The target is a PilZ domain-containing protein from Pseudobdellovibrionaceae.

Target sequence: MAAQPQRPASVRRRFPRRIFRRGIGVLSAGKYFIATGCEIGEGGVSFTTDTSIRIGGLVVLSFQIPDGQFISVRAEVRNEAKNNEGHLNYGTAFETVSFERKREIRNFVTNRPESEI

Starting nanobody binder, numbered sequentially along its chain: QVQLQESGGGLVQPGGSLRLSCAASGDFSSMKIVGWYRQAPGHQRELVAVKPSFGIAIYTESVKGRFTISRDNARKMVYLQMNSLKPEDTAVYYCNANPGKGVIDPNSPFNYWGQGTQVTVSS

In silico complex, binder last:
């Protein structure tokens, strides 16, 4: 029943990620909309939206870690892709995050239940 | 389908405080986002604060730490507490409501606006 974690030696990333399917408030160029989260890690979050955002632009993101505190953070838009459903997917990198907020995100990511694996 | 009416504007000295109120009629409960915009003479209408029902408010940089948006669903009210007012805050302030669709922007669909209330900060 219990399985020990195994990590391939070839896995290399800046930060681990976890599924994050919560609403994200996005303030971009003075305009506000709600996007749907995809994945979150200590260094950033991705989300889907029908609103075009400039790659390289700065946005303010607002979201809540489940059972956690609300987080507001500046992020840089790093990439864009169209998903299988035709919606825009954006990856972002957090600009500056307080130690406490970064720790909350890390704890959420590292406490991923097996059902999400 | 909501109608919005602002009140509480007026003349105040720098460093003073005002509380703006926005009374809603109609289907306020379906509005997932509330906000405040302002427009000074010769400028475009700009976002001041926005608050989704499921999250914390976002403020334009120039008002962070001084302004607080709040919402009272039972009374169908939106408020903007404005502290440490500066002459640069002089503008007509507009209440906004949105059902969570599209972009919150003066020219975009799905947005409901009030008629505005004047705030004047003068030494």

However plausible they look, all the structures and binding effects here are computed, not measured.

Does swapping the binder's glycine 102 to tyrosine give stronger binding than the starting design, our first template?

Prediction: No, binding weakens sharply. Gly102, in CDR3, only grazes the target's Tyr32 and Phe33, and the tyrosine variant cannot be placed reliably. The loop may need glycine's small size or backbone freedom.

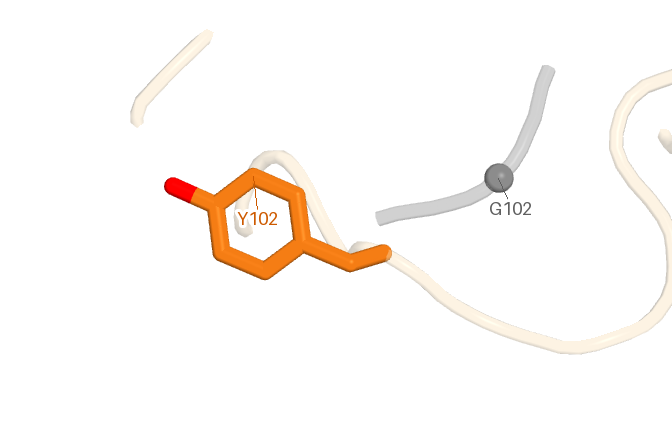
Glycine 102 to tyrosine, overlaid on the template's pose with no target residue near enough to draw; close-ups show old side chains gray, new ones orange and target residues blue. Throughout, dashed lines are the polar contacts of just the one model drawn; a bond that most other predictions lack is treated as absent in the text.

Is binding compromised by swapping glycine 55 to leucine and isoleucine 56 to tryptophan?

Prediction: Yes, it is. In CDR2, Gly55 brushes target Phe70, while Ile56 rests on target Phe70 and Ser72. With both enlarged, no dependable pose emerges. Crowding is plausible, but either swap could be responsible.

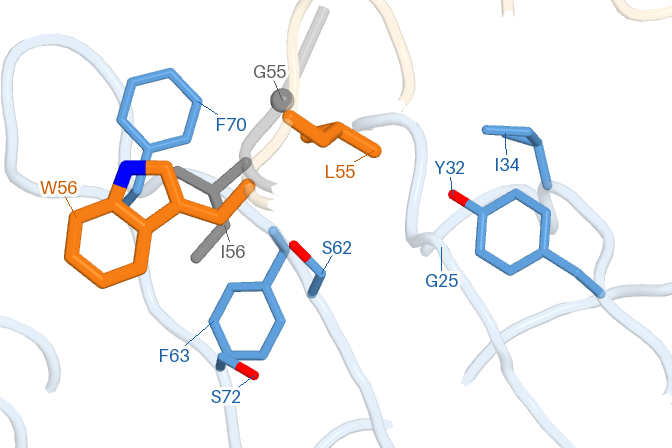
Glycine 55 to leucine and isoleucine 56 to tryptophan, with target Ser62, Phe63, Phe70 and Ser72.

What do proline 52 to phenylalanine and aspartate 105 to glutamate together do to affinity?

Prediction: They reduce it greatly. Pro52 in CDR2 lies against target Tyr32, and Asp105 in CDR3 against target Lys31. The variant's position is uncertain, and this round cannot separate replacing proline's rigid ring from lengthening the acidic side chain.

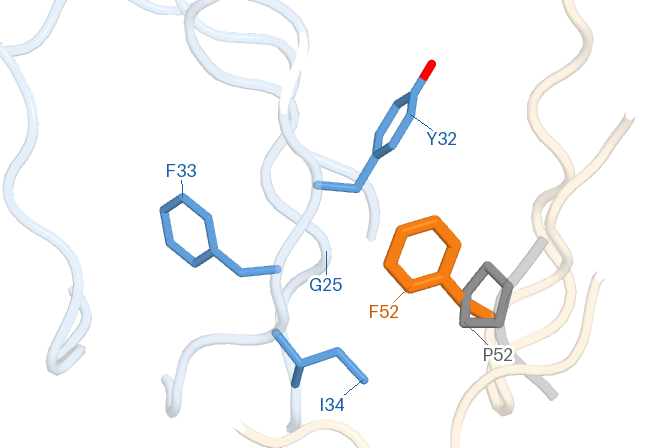
Proline 52 to phenylalanine, with target Gly25, Tyr32, Phe33 and Ile34.

For binding, is valine 103 to tryptophan an upgrade or a downgrade?

Prediction: A severe downgrade. Val103 in CDR3 nestles against the target's Lys31 and Thr51. Tryptophan yields no trustworthy pose, perhaps because its double ring is too large for that spot.

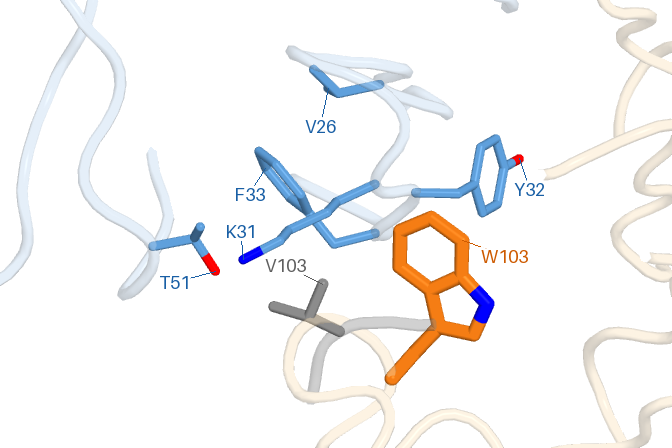
Valine 103 to tryptophan, overlaid on the template's pose, with target Lys31, Phe33 and Thr51.

Does valine 103 to leucine bring stronger binding than the template?

Prediction: No, binding weakens. Leucine keeps the contact with target Lys31 but trades target Thr51 for Phe33. Taken with the tryptophan round, this suggests that compact valine fits better than longer hydrophobic side chains.

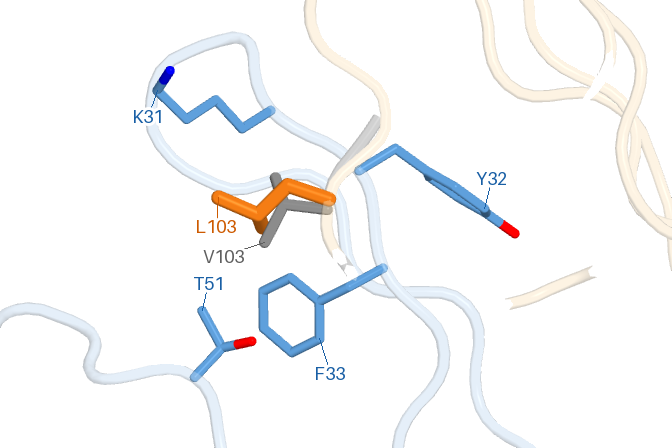
Valine 103 to leucine, with target Lys31, Phe33 and Thr51.

Tell me whether isoleucine 33 to valine, together with glycine 55 to threonine, compromises binding.

Prediction: It doesn't; binding strengthens, and this variant becomes the template. Val33 in CDR1 keeps isoleucine's contacts with target Tyr32 and Ile34. Where glycine only skimmed target Phe70, Thr55 meets target Ser62, Phe63 and Phe70 and hydrogen-bonds to the Phe63 backbone. The new contacts are at position 55, though this round alone cannot divide the credit.

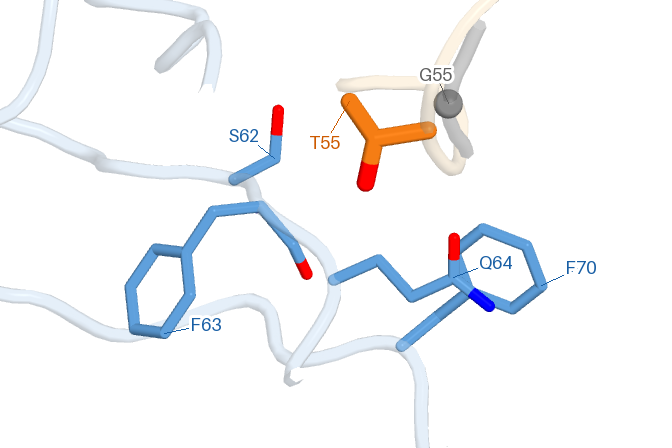
Glycine 55 to threonine, with target Ser62, Phe63, Gln64 and Phe70.

What happens to affinity with threonine 55 to leucine plus isoleucine 104 to tyrosine?

Prediction: It falls. Leu55 touches the same target residues but has no hydroxyl, and the hydrogen bond disappears. Ile104 in CDR3 lies against target Tyr32, their backbones hydrogen-bonded, whereas Tyr104 hardly reaches it. The binder also loses Asp105's salt bridge to target Lys31, Val33's contact with target Ile34 and Phe54's with target Ile24. Either swap could contribute.

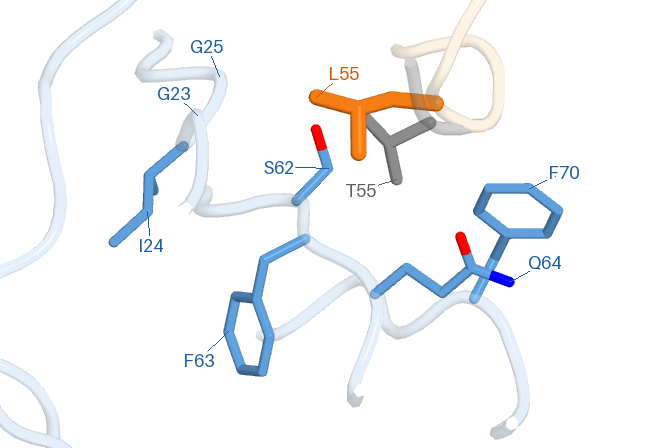
Threonine 55 to leucine, with target Ser62, Phe63 and Phe70.

Is the phenylalanine 54 to asparagine variant an upgrade or a downgrade?

Prediction: A major downgrade. Phe54 in CDR2 covers target Gly23, Ile24 and Ile34, a nonpolar strand surface well suited to a flat ring. Small, polar asparagine probably cannot replace that cover, and no reliable pose is found.

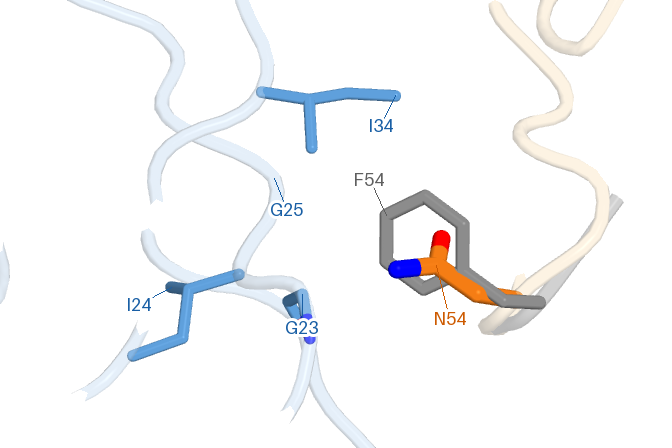
Phenylalanine 54 to asparagine, with target Gly23, Ile24 and Ile34.

Does threonine 55 to serine make binding stronger than the template's?

Prediction: No; binding roughly matches it, and threonine stays. Serine loses target Phe70 but keeps the hydrogen bond to the target's Phe63 backbone and adds one to target Ser62, as does the binder's Ile56 backbone. The shared hydroxyl seems to matter more than threonine's methyl group.

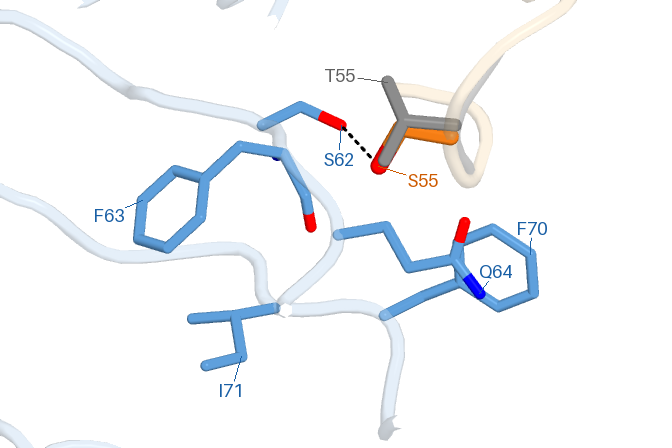
Threonine 55 to serine, with target Ser62, Phe63 and Phe70.

Does glycine 100 to tryptophan compromise binding?

Prediction: Yes, badly. Gly100 in CDR3 makes only glancing contact with target Ile34, and the tryptophan variant has no convincing pose. A light contact need not mean spare room, and a bulky residue may distort the loop.

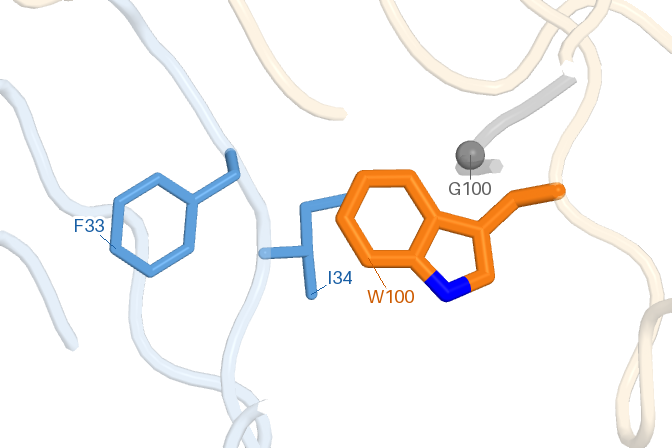
Glycine 100 to tryptophan, overlaid on the template's pose, with target Phe33 and Ile34.

Forgive the basic question, but what does proline 52 to glycine do to affinity?

Prediction: It reduces it steeply. Proline's packing on target Tyr32 gives way to a backbone hydrogen bond, and the binder's Ile56 gains one to target Ser62. However, the binder's Phe54 lifts off target Gly23, Ile24 and Ile34. Proline probably holds CDR2 in the shape that presents this ring.

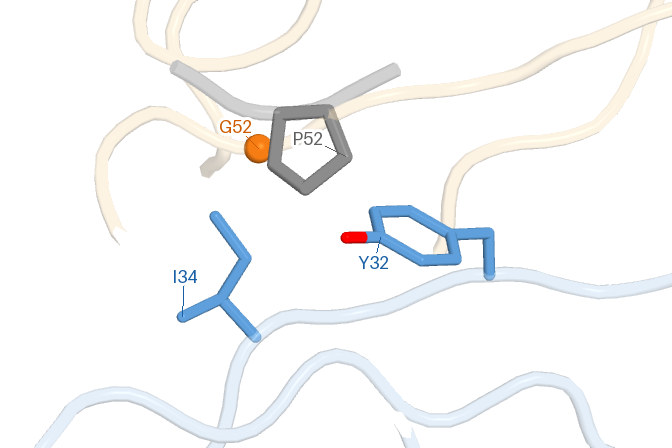
Proline 52 to glycine, with target Tyr32 and Ile34.

Is isoleucine 58 to alanine an upgrade or a downgrade for binding?

Prediction: An upgrade, and the variant becomes the template. Ile58 in CDR2 touches target Leu27, Tyr32, Val60 and Ser62, while alanine keeps only Tyr32. The contacts do not explain the gain; possibly the smaller side chain lets the binder settle more comfortably.

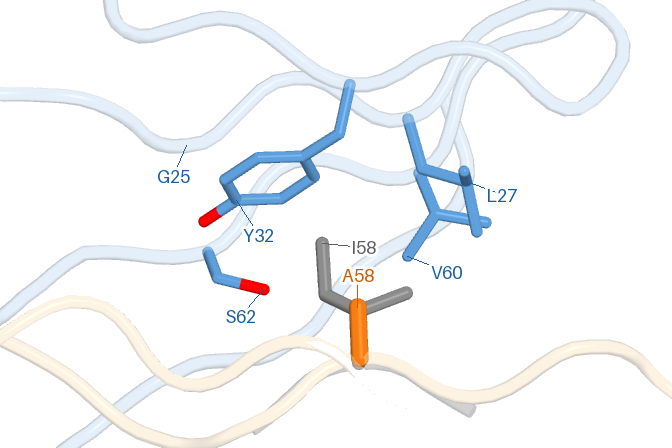
Isoleucine 58 to alanine, with target Leu27, Tyr32, Val60 and Ser62.

Do alanine 58 to leucine and glycine 102 to glutamine together strengthen binding?

Prediction: No, it weakens greatly. Leu58 restores the contacts isoleucine had, while Gln102 just brushes target Phe33 and no longer reaches target Tyr32. Earlier rounds favor the smaller residue at both positions, so neither swap can be singled out.

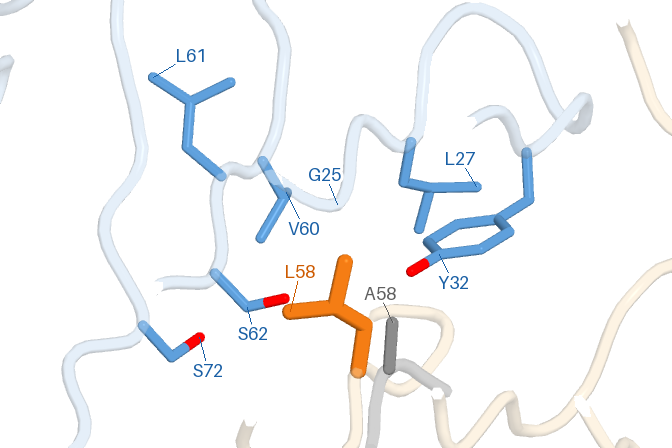
Alanine 58 to leucine, with target Leu27, Tyr32, Val60 and Ser62.

Tell me whether isoleucine 56 to alanine compromises binding.

Prediction: It doesn't; it strengthens it, and the swap joins the template. Ala56 still meets target Phe70 and Ser72, and its backbone now hydrogen-bonds to target Ser62. The binder's Ala58 gains target Leu27, although Val33 loses target Ile34 and Thr55 loses target Phe70. Less bulk may let CDR2 sit closer to the target's strands.

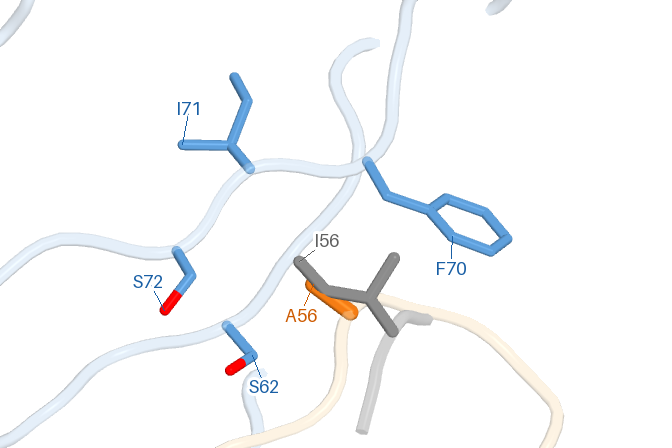
Isoleucine 56 to alanine, with target Ser62, Phe70 and Ser72.

What does threonine 55 to glycine do to affinity?

Prediction: It lowers it. Threonine's packing on target Ser62 and Phe63 and its hydrogen bond give way to faint contact with target Phe63 and Phe70. The binder's Ala56 picks up target Ile71, and Ala57 forms a backbone hydrogen bond to target Ser72, but these apparently do not compensate. Here Thr55 shows its own value.

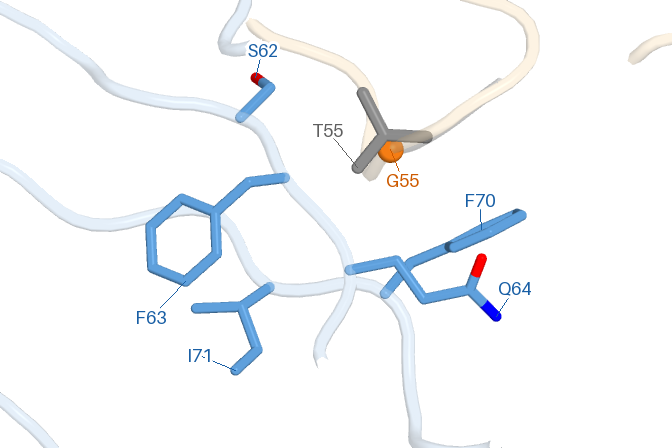
Threonine 55 to glycine, with target Ser62, Phe63 and Phe70.

Is valine 50 to phenylalanine an upgrade or a downgrade?

Prediction: A large downgrade. Val50 in CDR2 is among several binder residues gathered around target Tyr32. The phenylalanine variant cannot be positioned with confidence, perhaps because another ring overcrowds that cluster.

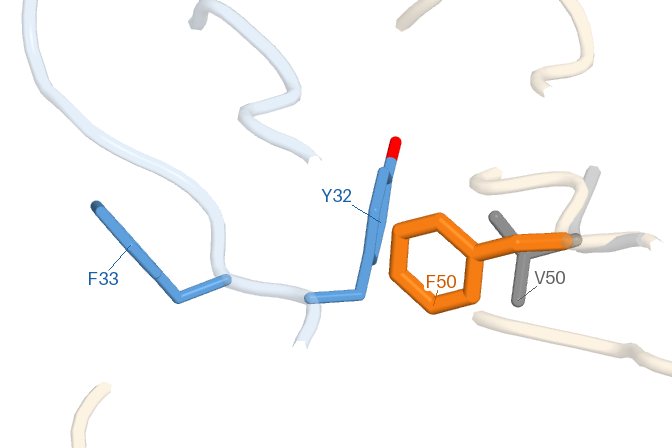
Valine 50 to phenylalanine, overlaid on the template's pose, with target Tyr32 and Phe33.

Does threonine 55 to valine bring stronger binding than the template?

Prediction: No, binding is far weaker. Valine has nearly threonine's shape and still lies against target Ser62 and Phe63, but it cannot hydrogen-bond to the Phe63 backbone. The binder's Ala56 also loses its bond to target Ser62. Alongside serine, leucine and glycine, this points to the hydroxyl as the important feature.

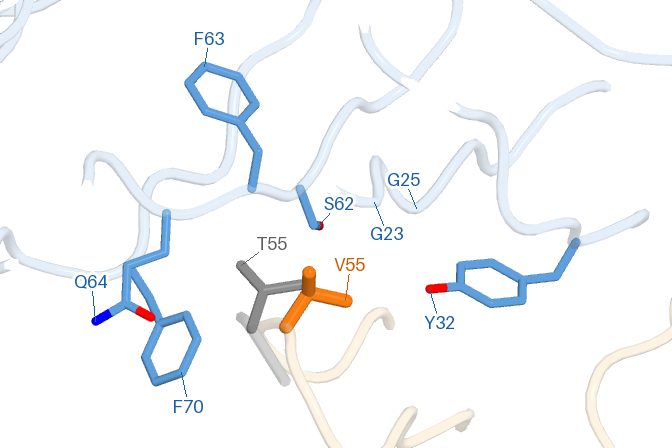
Threonine 55 to valine, with target Ser62, Phe63 and Phe70.

Is binding compromised by alanine 57 to aspartate?

Prediction: Yes, severely. Ala57 in CDR2 lightly touches target Ser62 and Ser72, while aspartate makes no lasting contact. The binder also loses Pro52's contact with target Tyr32, Ala58's with target Leu27 and Ala56's hydrogen bond to target Ser62. A charge here may unsettle the surrounding stretch.

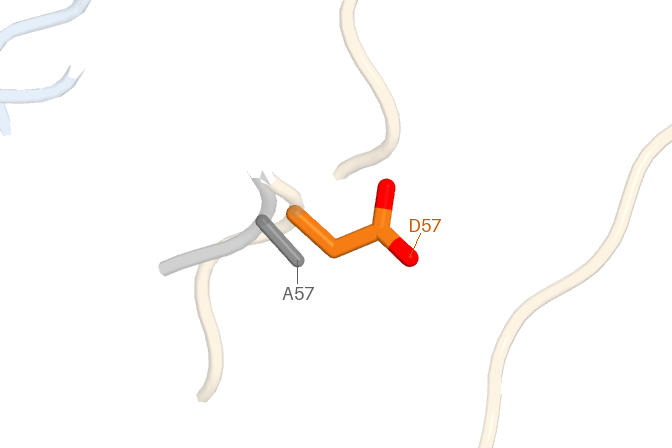
Alanine 57 to aspartate, with no target residue near enough to draw.

What does glycine 102 to aspartate do to affinity?

Prediction: It reduces it drastically. Glycine's slight contact with target Tyr32 and Phe33 is replaced by no reliable pose at all. Aromatic, neutral polar and acidic replacements all fare poorly, glutamine in a paired swap, suggesting that the loop needs glycine itself.

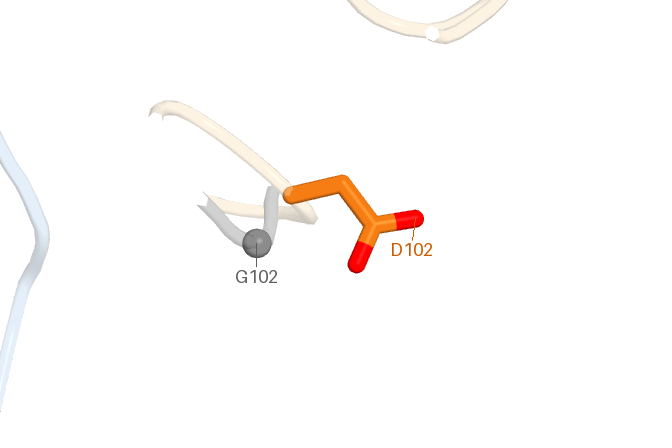
Glycine 102 to aspartate, with no target residue near enough to draw.

The best design overall carries isoleucine 33 to valine, glycine 55 to threonine, isoleucine 56 to alanine and isoleucine 58 to alanine. Its interface is modelled with confidence, and it is predicted to bind far better than the starting design.

Final sequence: QVQLQESGGGLVQPGGSLRLSCAASGDFSSMKVVGWYRQAPGHQRELVAVKPSFTAAAYTESVKGRFTISRDNARKMVYLQMNSLKPEDTAVYYCNANPGKGVIDPNSPFNYWGQGTQVTVSS

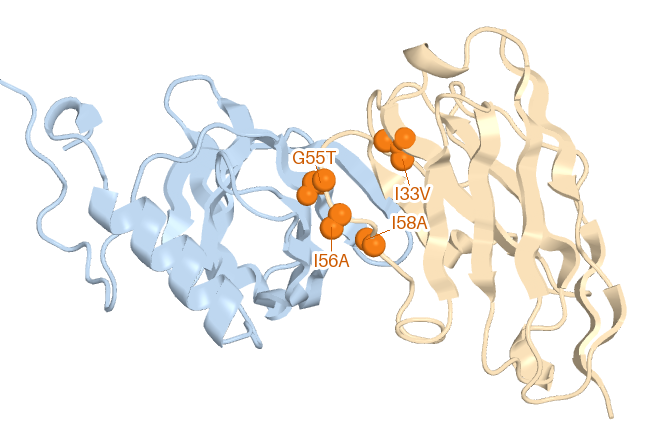
The final complex, with the target pale blue, the binder pale orange and side chains that differ from the start as orange spheres.

What does this target want from a binder?

The predictions favor compact nonpolar residues around target Tyr32: the binder's Val33, Val50, Pro52 and Ile104, the last also pairing backbones with it. They favor an aromatic ring at binder position 54 over target Gly23, Ile24 and Ile34, and a small hydroxyl side chain at 55, threonine or serine, to reach the target's Phe63 backbone. Alanine suits binder positions 56 to 58, with Ala56 bonding to target Ser62 and Ala58 meeting target Leu27.

The binder's Val103 fits against target Lys31 and Thr51, and Asp105 forms a salt bridge with that lysine. In the framework, Leu47 touches target Leu27 and Glu61 pairs with target Arg74, though neither is varied here.

The predictions argue against replacing the binder's Gly100, Gly102 or Pro52, adding bulk at 50, 56, 58 or 103, putting an acidic residue at 57, or giving up the ring at 54 or the hydroxyl at 55.